A binder for this site on a WYL domain-containing protein from Cupriavidus has to reconcile different kinds of chemistry. Arginines, a strand rich in small polar residues, and greasy helical side chains all lie close together. Polar groups need new partners once water is displaced, while nonpolar ones need a close fit.

The target sequence: MFRQHPVVPTDQSIELAGWLVMETELGERHLVGINLSRGSARVSSAIETLDASTMQVTTQTGHVYSLRGIGNVPMEAYLAWGLWCRNHAVLGWRDVTEEYETAMRAYLSGSDYLQ

The starting binder, a nanobody: QVQLQESGGGLVQAGGSLRLSCAASGSLSGMSALDWDRQAPGKQRELVATITNGGNTNYADSVKGRFTISRDNAKNTVYLQMNSLKPEDTAVYYCNADENPYFEDSPQYWGQGTQVTVSS

Modelled complex:
């Protein structure tokens, strides 16, 4: 029997580092970064909400991502974004990461996150 | 569309061995990653072993040298050979297959899990 959702808490909250946020020409926003438990790139489904008190992001499918740190985006993340865009016929995007980094800095309790 | 069923769990003494099997109802050839994960009581689920369709493997540090993941595409089966078992290996072990783990919207399939209990 198959389960579409994770049976363990970690699958409902994916720790994402080296992350950025991309907005497509149609206005959807996607997390891109490194899934820490796998050590490999991850592109989320469209973001629905950000809970700035926890820095958790919920996507259209109900997946939850816990954002970790600021900056240090590896090339693998950019490559995964490029592949995602090709597979979804996305022709334009812009980087909106700064909006989320601002929230992350506030969450870290007023100390600048040093990379 | 792939259904996964784990087997081979059970009770084993520390130092012993078990081989877990994960049988698929459909072809595994379209999956970019096949994994074994485990979850011990009160702990978060952790990736134990992964094998890509290119044959590359990776293991959690806690199991390196003791566990081996393998696949048999003709039998649509993934295996986890577990040697030198420790009480800390006690957990429910889950097989999963991911068409493309880079993308959240890529299909991923999970088994129901099989219990492994390691006693002294």
């Amino acid at each position: 029997m198959f389960r579409q959702h994770p049976v363990v808490p970690t699958d409902q909250s994916i720790e994402l580092a080296g992350w950025l946020v991309m907005e497509t020409e149609l206005g959807e926003r996607h997390l891109v970064g490194i899934n820490l438990s796998r050590g490999s790139a991850r592109v989320s489904s469209a973001i629905e909400t950000l809970d700035a008190s926890t820095m958790q992001v919920t996507t259209q499918t109900g997946h939850v991502y816990s954002l970790r740190g600021i900056g240090n985006v590896p090339m693998e993340a950019y490559l995964a974004w490029g592949l995602w865009c090709r597979n979804h016929a996305v022709l334009g995007w812009r980087d909106v990461t700064e909006e989320y980094e601002t929230a992350m800095r506030a969450y870290l309790s007023g100390s600048d996150y040093l990379q | 569309q792939v259904q996964l069923q784990e087997s081979g769990g059970g009770l084993v003494q520390a130092g012993g061995s078990l081989r877990l099997s994960c049988a698929a109802s459909g072809s595994l050839s379209g999956m970019s990653a096949l994994d074994w994960d485990r979850q011990a009581p009160g702990k978060q689920r952790e990736l134990v072993a992964t094998i890509t369709n290119g044959g590359n493997t990776n293991y959690a540090d806690s199991v390196k040298g003791r566990f081996t993941i393998s696949r048999d595409n003709a039998k649509n089966t993934v295996y986890l050979q577990m040697n030198s078992l420790k009480p800390e290996d006690t957990a429910v072990y889950y097989c999963n297959a991911d068409e493309n783990p880079y993308f959240e919207d890529s299909p991923q399939y999970w088994g129901q899990g099989t219990q492994v209990t390691v006693s002294s």

Residues are numbered sequentially along each chain, not by an antibody scheme. Every structure and binding outcome here is a computational prediction rather than a measurement. Each mutant is made from, and compared with, the best design so far.

## Mutant 1: A33L/Y109F

Binder A33, in CDR1, only grazes target R38, and Y109, in CDR3, rests against target F2. The pair of replacements is computed to be unfavorable. L33 reaches R38 more fully, but F109 has no steady partner, and the backbone hydrogen bond from binder P101 to target R42 disappears. These losses may outweigh the added contact.

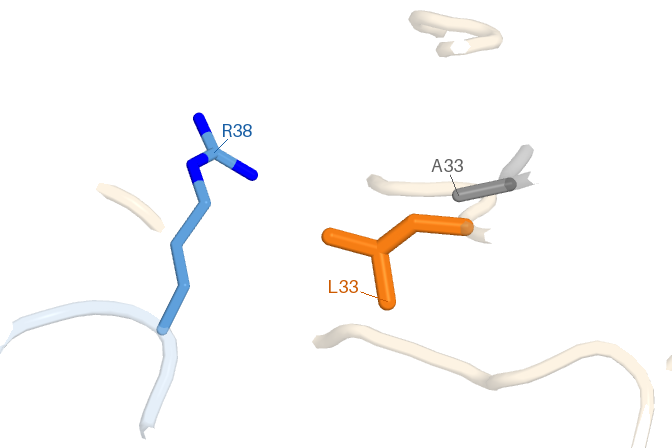
A33L beside target R38, with the old side chain in gray, the new one in orange and the target in blue. Dashes in these pictures mark polar contacts in a single prediction; the text goes by what most predictions agree on, which may be fewer bonds.

## Mutant 2: E104S/D105Y

In CDR3, E104 hydrogen-bonds to target S45, T59, T61, H63 and Y65, and its backbone pairs with target V43. Binder D105 hydrogen-bonds to target H88. Predicted binding is sharply reduced, and no reliable complex emerges. Serine probably cannot span the polar pocket that glutamate fills, although losing D105 may also contribute.

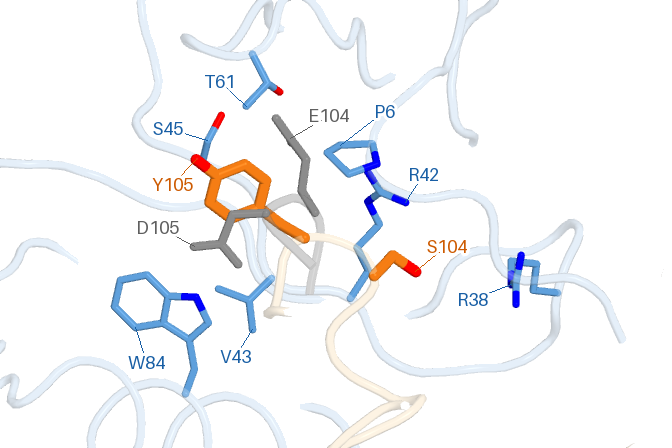
E104S/D105Y, with target residues including R42, V43, S45 and T61.

## Mutant 3: P101Q/Y102W

CDR3 residue P101 touches target R38 and bonds through its backbone to R42. Binder Y102 lies over target S40 and A41, pairing its backbone with V43. This mutant comes out ahead in the prediction and becomes the best design so far.

Both backbone links survive. Q101 adds a hydrogen bond to target S40, while W102 reaches the helical residues E76, L79, A80 and L83 and hydrogen-bonds to E76. An indole suits such a spot, offering a broad nonpolar face and an NH donor, but the gain could come from either replacement.

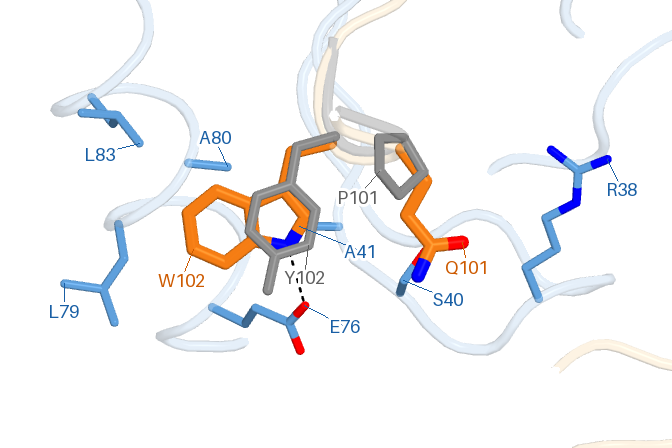
P101Q/Y102W, with target S40, A41, E76, L79, A80 and L83.

## Mutant 4: G54S/W102Y

G54, in CDR2, has no steady partner, whereas binder W102 lies against the target helix. The replacements are predicted to be tolerated, with no clear gain, and are not kept. Y102 gives up the helix but retains target A41 and V43, and binder F103 picks up target N87. Tryptophan's extra reach therefore seems dispensable here, hinting that Q101 matters to the previous gain.

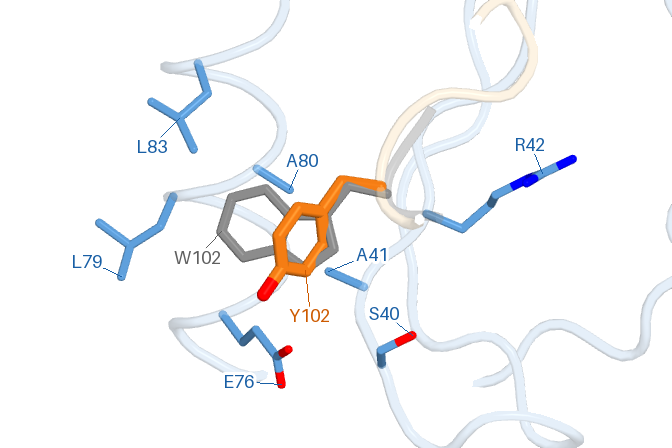
W102Y, with target A41, E76, L79, A80 and L83.

## Mutant 5: D35P/G55F

CDR1 residue D35 forms a salt bridge with target R38, and G55, in CDR2, makes no lasting contact. Predicted binding is essentially unchanged, so the best design so far stays. P35 leans on R38, and F55 finds no partner. Binder D37 now forms a salt bridge with R38, which may compensate for the one removed.

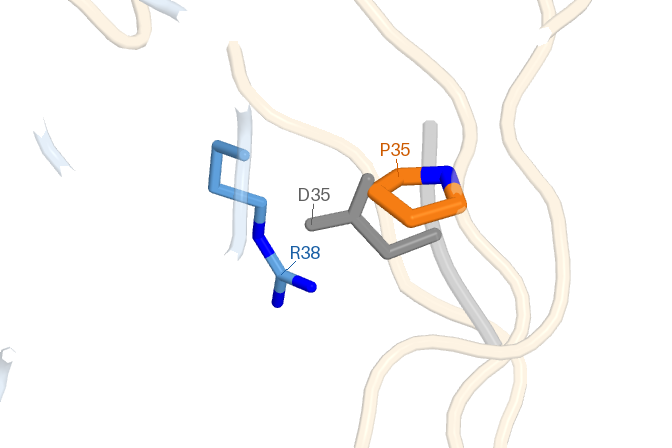
D35P beside target R38.

## Mutant 6: D35W/E104N

These replacements alter binder D35, paired with target R38, and binder E104, seated in the polar pocket. They are predicted to be severely damaging, leaving the binder without a dependable placement. Asparagine is shorter than glutamate and uncharged, so it may serve the pocket's donors poorly. A bulky W35 could also interfere.

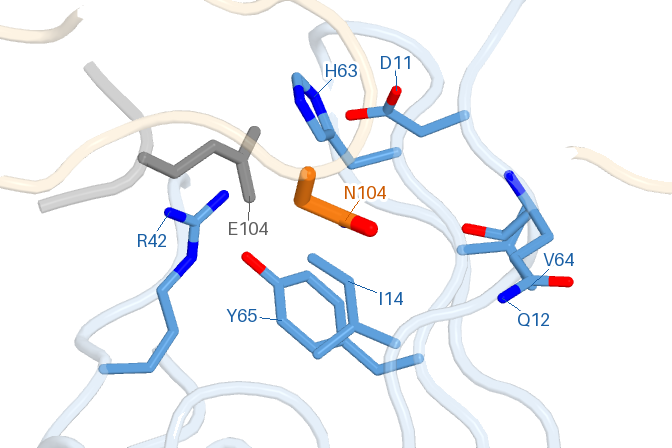
E104N overlaid on the earlier design's pose, with target residues including R42, H63 and Y65.

## Mutant 7: D35P/T52D

The salt bridge from binder D35 to target R38 is again exchanged for proline, now alongside a replacement at CDR2 residue T52, which has no steady contact. The combination is expected to enhance affinity, and both replacements are carried forward.

P35 lies against R38, and binder Q101 gains a hydrogen bond to that arginine. D52 has no steady partner. Since D35P brings no gain alongside G55F, D52 may help indirectly, perhaps through its negative charge, but the contacts do not settle this.

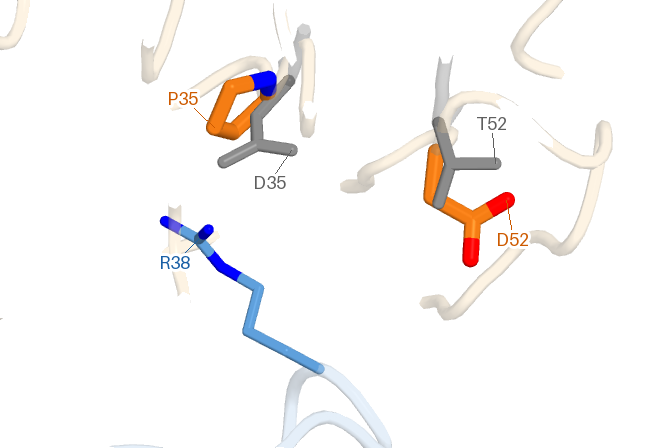
D35P/T52D, with target R38.

## Mutant 8: A33E/W102K

Binder A33 sits at the fringe of target R38, and W102 covers the helical patch around target L79 and L83. The mutant comes out far behind in the prediction. E33 forms a salt bridge with R38, but the binder shifts, and its D98 and Q101 lose their bonds to that arginine. K102 loses the helix, as tyrosine does harmlessly in mutant 4, so lysine's charge, its lack of a ring, or competition for R38 is a likelier cause.

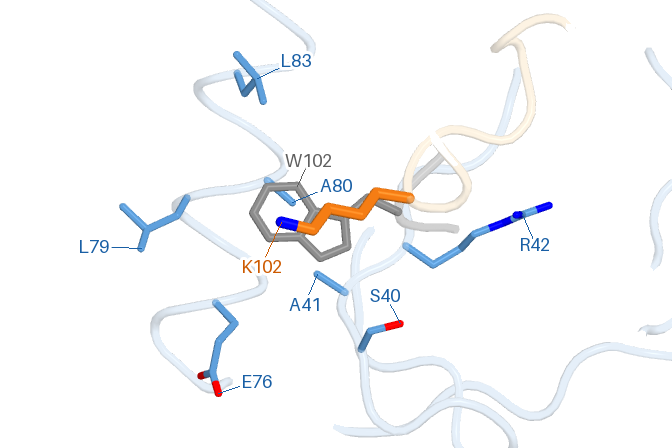
W102K, with target A41, R42, E76, L79 and L83.

## Mutant 9: T50R/D105L

T50, in CDR2, touches target R38, and binder D105 bonds to target H88. Replacing them is computed to be strongly unfavorable. The binder moves: R50 hardly meets R38, L105 settles against target S45, and the salt bridge from binder D98 to R38 breaks. Arginine beside arginine plausibly repels, and leucine cannot supply the hydrogen bond to H88.

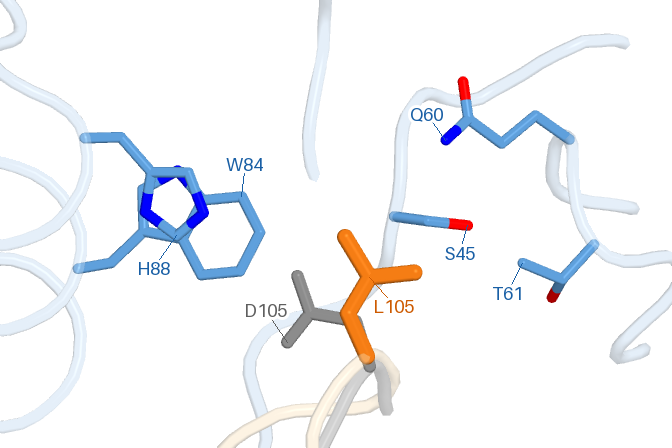
D105L, with target S45, T61, W84 and H88.

## Mutant 10: D98S/Y109R

Within CDR3, D98 pairs with target R38, while Y109 contacts target F2 and Q4. These replacements are expected to reduce affinity greatly, and the model cannot place the binder with confidence. Removing an acid and adding a base both make the loop more positive, which probably suits this arginine-bearing surface badly.

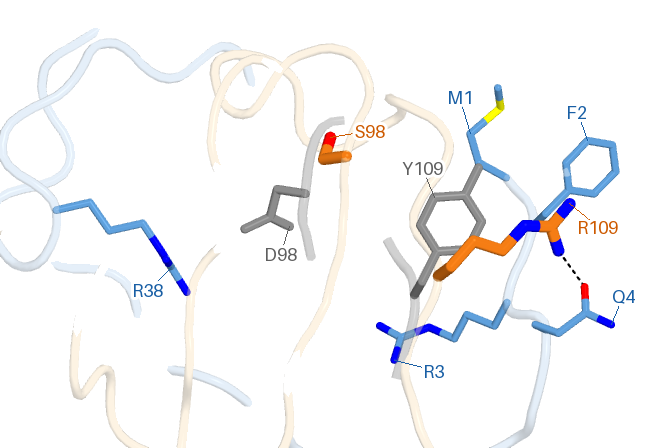
D98S/Y109R, with target F2, R3, Q4 and R38.

## Mutant 11: F103Y/E104P

Binder F103 nestles among target V43, A80, L83 and W84, next to E104 in its polar pocket. Predicted binding is drastically reduced, with no trustworthy arrangement of the two chains. Proline lacks both the carboxylate and the backbone NH of glutamate, while tyrosine brings a hydroxyl into greasy surroundings. Either could be responsible.

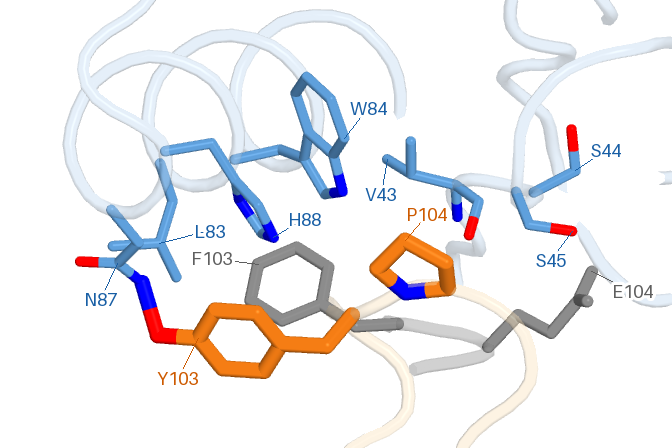
F103Y/E104P, with target V43, S45, L83, W84 and H88.

## Mutant 12: D105L/Y109W

Binder D105 supplies the bond to target H88, and Y109 lies along target F2 and Q4. The pair is predicted to be highly damaging and yields no convincing complex. D105L is shared with mutant 9, which casts suspicion on losing the aspartate, though the larger ring at 109 may also fit poorly.

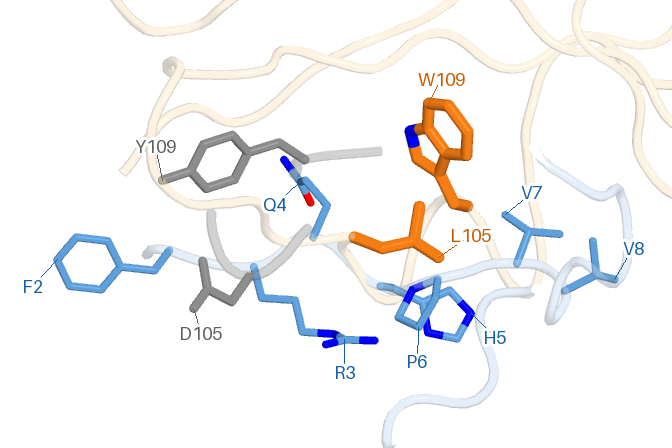
D105L/Y109W overlaid on the earlier design's pose, with target residues F2 through V8.

## Mutant 13: L28I/G30S

Neither L28 nor G30, both in CDR1, touches the target steadily. Their replacement is predicted to be advantageous, and this mutant becomes the best design so far. I28 and S30 make no steady contact either, so the interface does not explain the gain. A branched side chain and the loss of a flexible glycine might steady the loop.

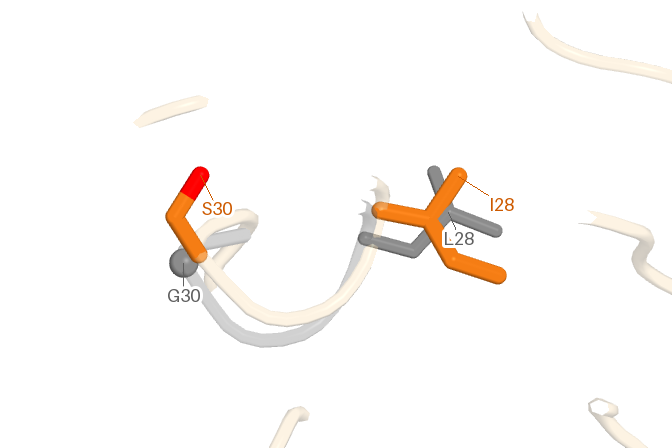
L28I/G30S, with no target residue near enough to be drawn.

## Mutant 14: W102Y/Q108R

Binder W102 spans target A41 and the helix, while Q108, in CDR3, just brushes target R38. This mutant comes out behind in the prediction. Y102 loses the helix, R108 lands near target R38 and R42, and the binder shifts. Because W102Y is tolerated in mutant 4, repulsion between the arginines is the more likely explanation.

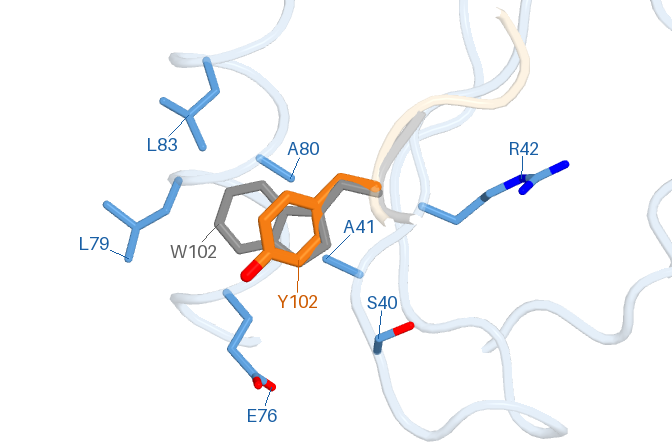
W102Y, with target A41, R42, E76, L79 and L83.

## Mutant 15: E104D/S106A

Binder E104 fills the polar pocket, and S106, also in CDR3, has no steady partner. The change is computed to be unfavorable, though less so than the earlier mutants at 104. D104 keeps hydrogen bonds to target V43, S45, T59, T61 and Y65, but loses the one to H63 and its contact with R42. A carboxylate seems to preserve most of the network, with glutamate's extra length giving the better fit. A contribution from S106A cannot be excluded.

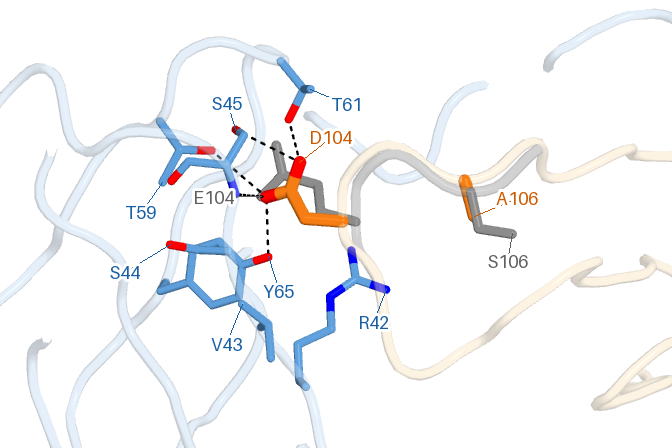
E104D/S106A, with target R42, V43, S45, T59, T61 and Y65.

## Mutant 16: F103L/D105Y

Binder F103 occupies the nonpolar patch by target L83 and W84, and D105 bonds to target H88. The replacements are expected to reduce affinity steeply, and no credible binding mode is found. Leucine may underfill the patch, and tyrosine may be too bulky to stand in for aspartate.

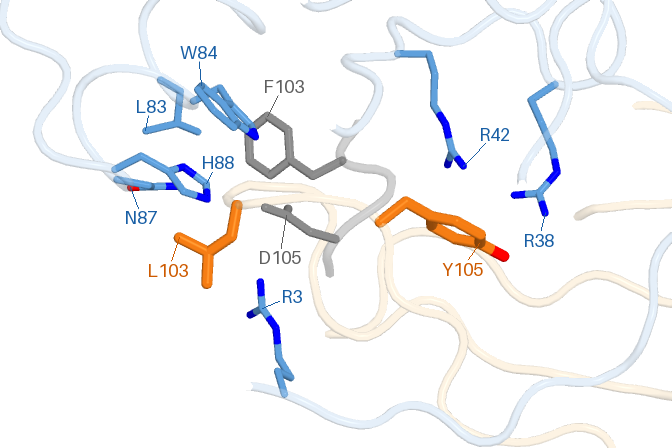
F103L/D105Y overlaid on the earlier design's pose, with target residues including L83, W84, N87 and H88.

## Mutant 17: Q101Y/E104W

Binder Q101 contacts target R38, S40 and R42, while E104 accepts hydrogen bonds in the pocket. The mutant is computed to be very unfavorable, and its position on the target is uncertain. Tryptophan is probably too large for the pocket and cannot mimic a carboxylate, though Y101 may add to the harm.

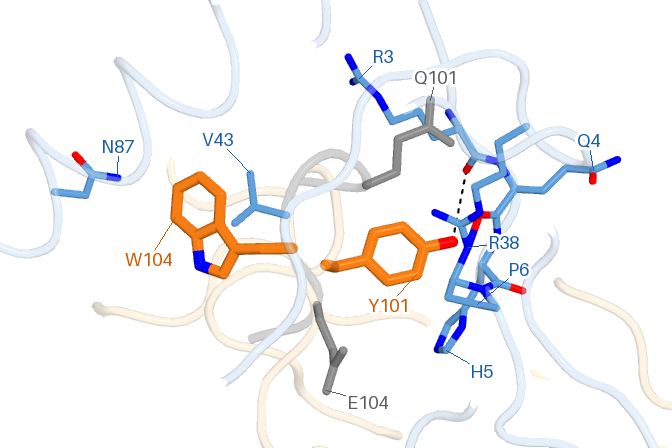
Q101Y/E104W, with target residues including R38, V43 and N87.

## Mutant 18: Q101P/W102Y

Binder Q101 hydrogen-bonds to target R38 and R42, and W102 reaches the helix. Restoring the starting residues at both positions leaves the mutant far behind in the prediction. P101 only skims target A41 and R42, Y102 loses the helix, and the binder shifts, bringing its own R45 close to target R38. Set against mutant 4, this suggests that glutamine at 101 is important, although the surrounding sequence has changed since then.

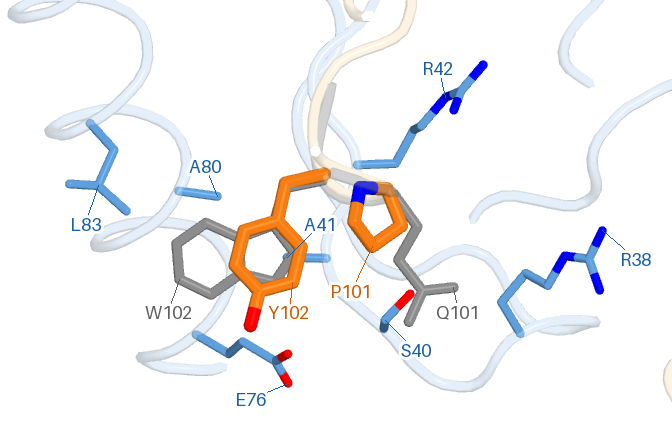
Q101P/W102Y, with target R38, S40, A41, R42, E76 and L83.

## The resulting design

The overall best is mutant 13, which carries L28I/G30S/D35P/T52D/P101Q/Y102W. Its predicted binding is greatly improved over the start, and the modelled interface is moderately confident.

Its sequence: QVQLQESGGGLVQAGGSLRLSCAASGSISSMSALPWDRQAPGKQRELVATIDNGGNTNYADSVKGRFTISRDNAKNTVYLQMNSLKPEDTAVYYCNADENQWFEDSPQYWGQGTQVTVSS

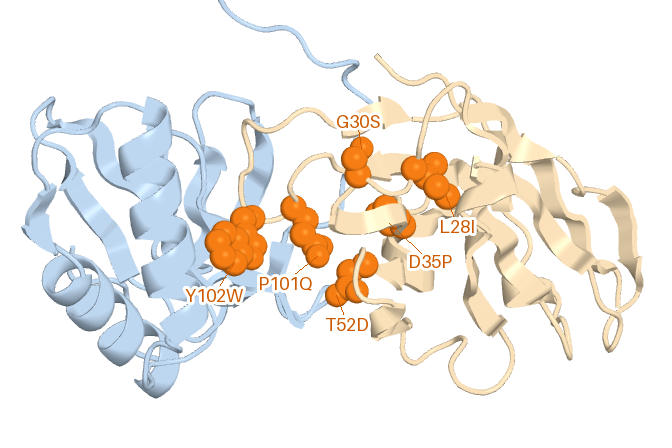
The final complex, with the target in pale blue, the binder in pale orange and side chains that differ from the start as orange spheres.

## What the target asks of a binder

The predictions favor a CDR3 whose residues 101 to 105 carry the interface, with backbone hydrogen bonds to target R42 and V43. They favor glutamine at 101, an aromatic ring at 102 (tryptophan reaches the helix, but tyrosine can serve), and glutamate at 104 for the pocket of target hydroxyls and H63. Phenylalanine at 103, against target L83 and W84, and aspartate at 105, beside target H88, also appear worth keeping, although neither is tested alone.

Around target R38, the predictions favor an acid at binder position 98, with P35 and T50 alongside. They disfavor new positive charges near the target's arginines, shortening or neutralizing E104, and nonpolar or bulky side chains at 105. An added contact, even a salt bridge, is not expected to help if it displaces those already there.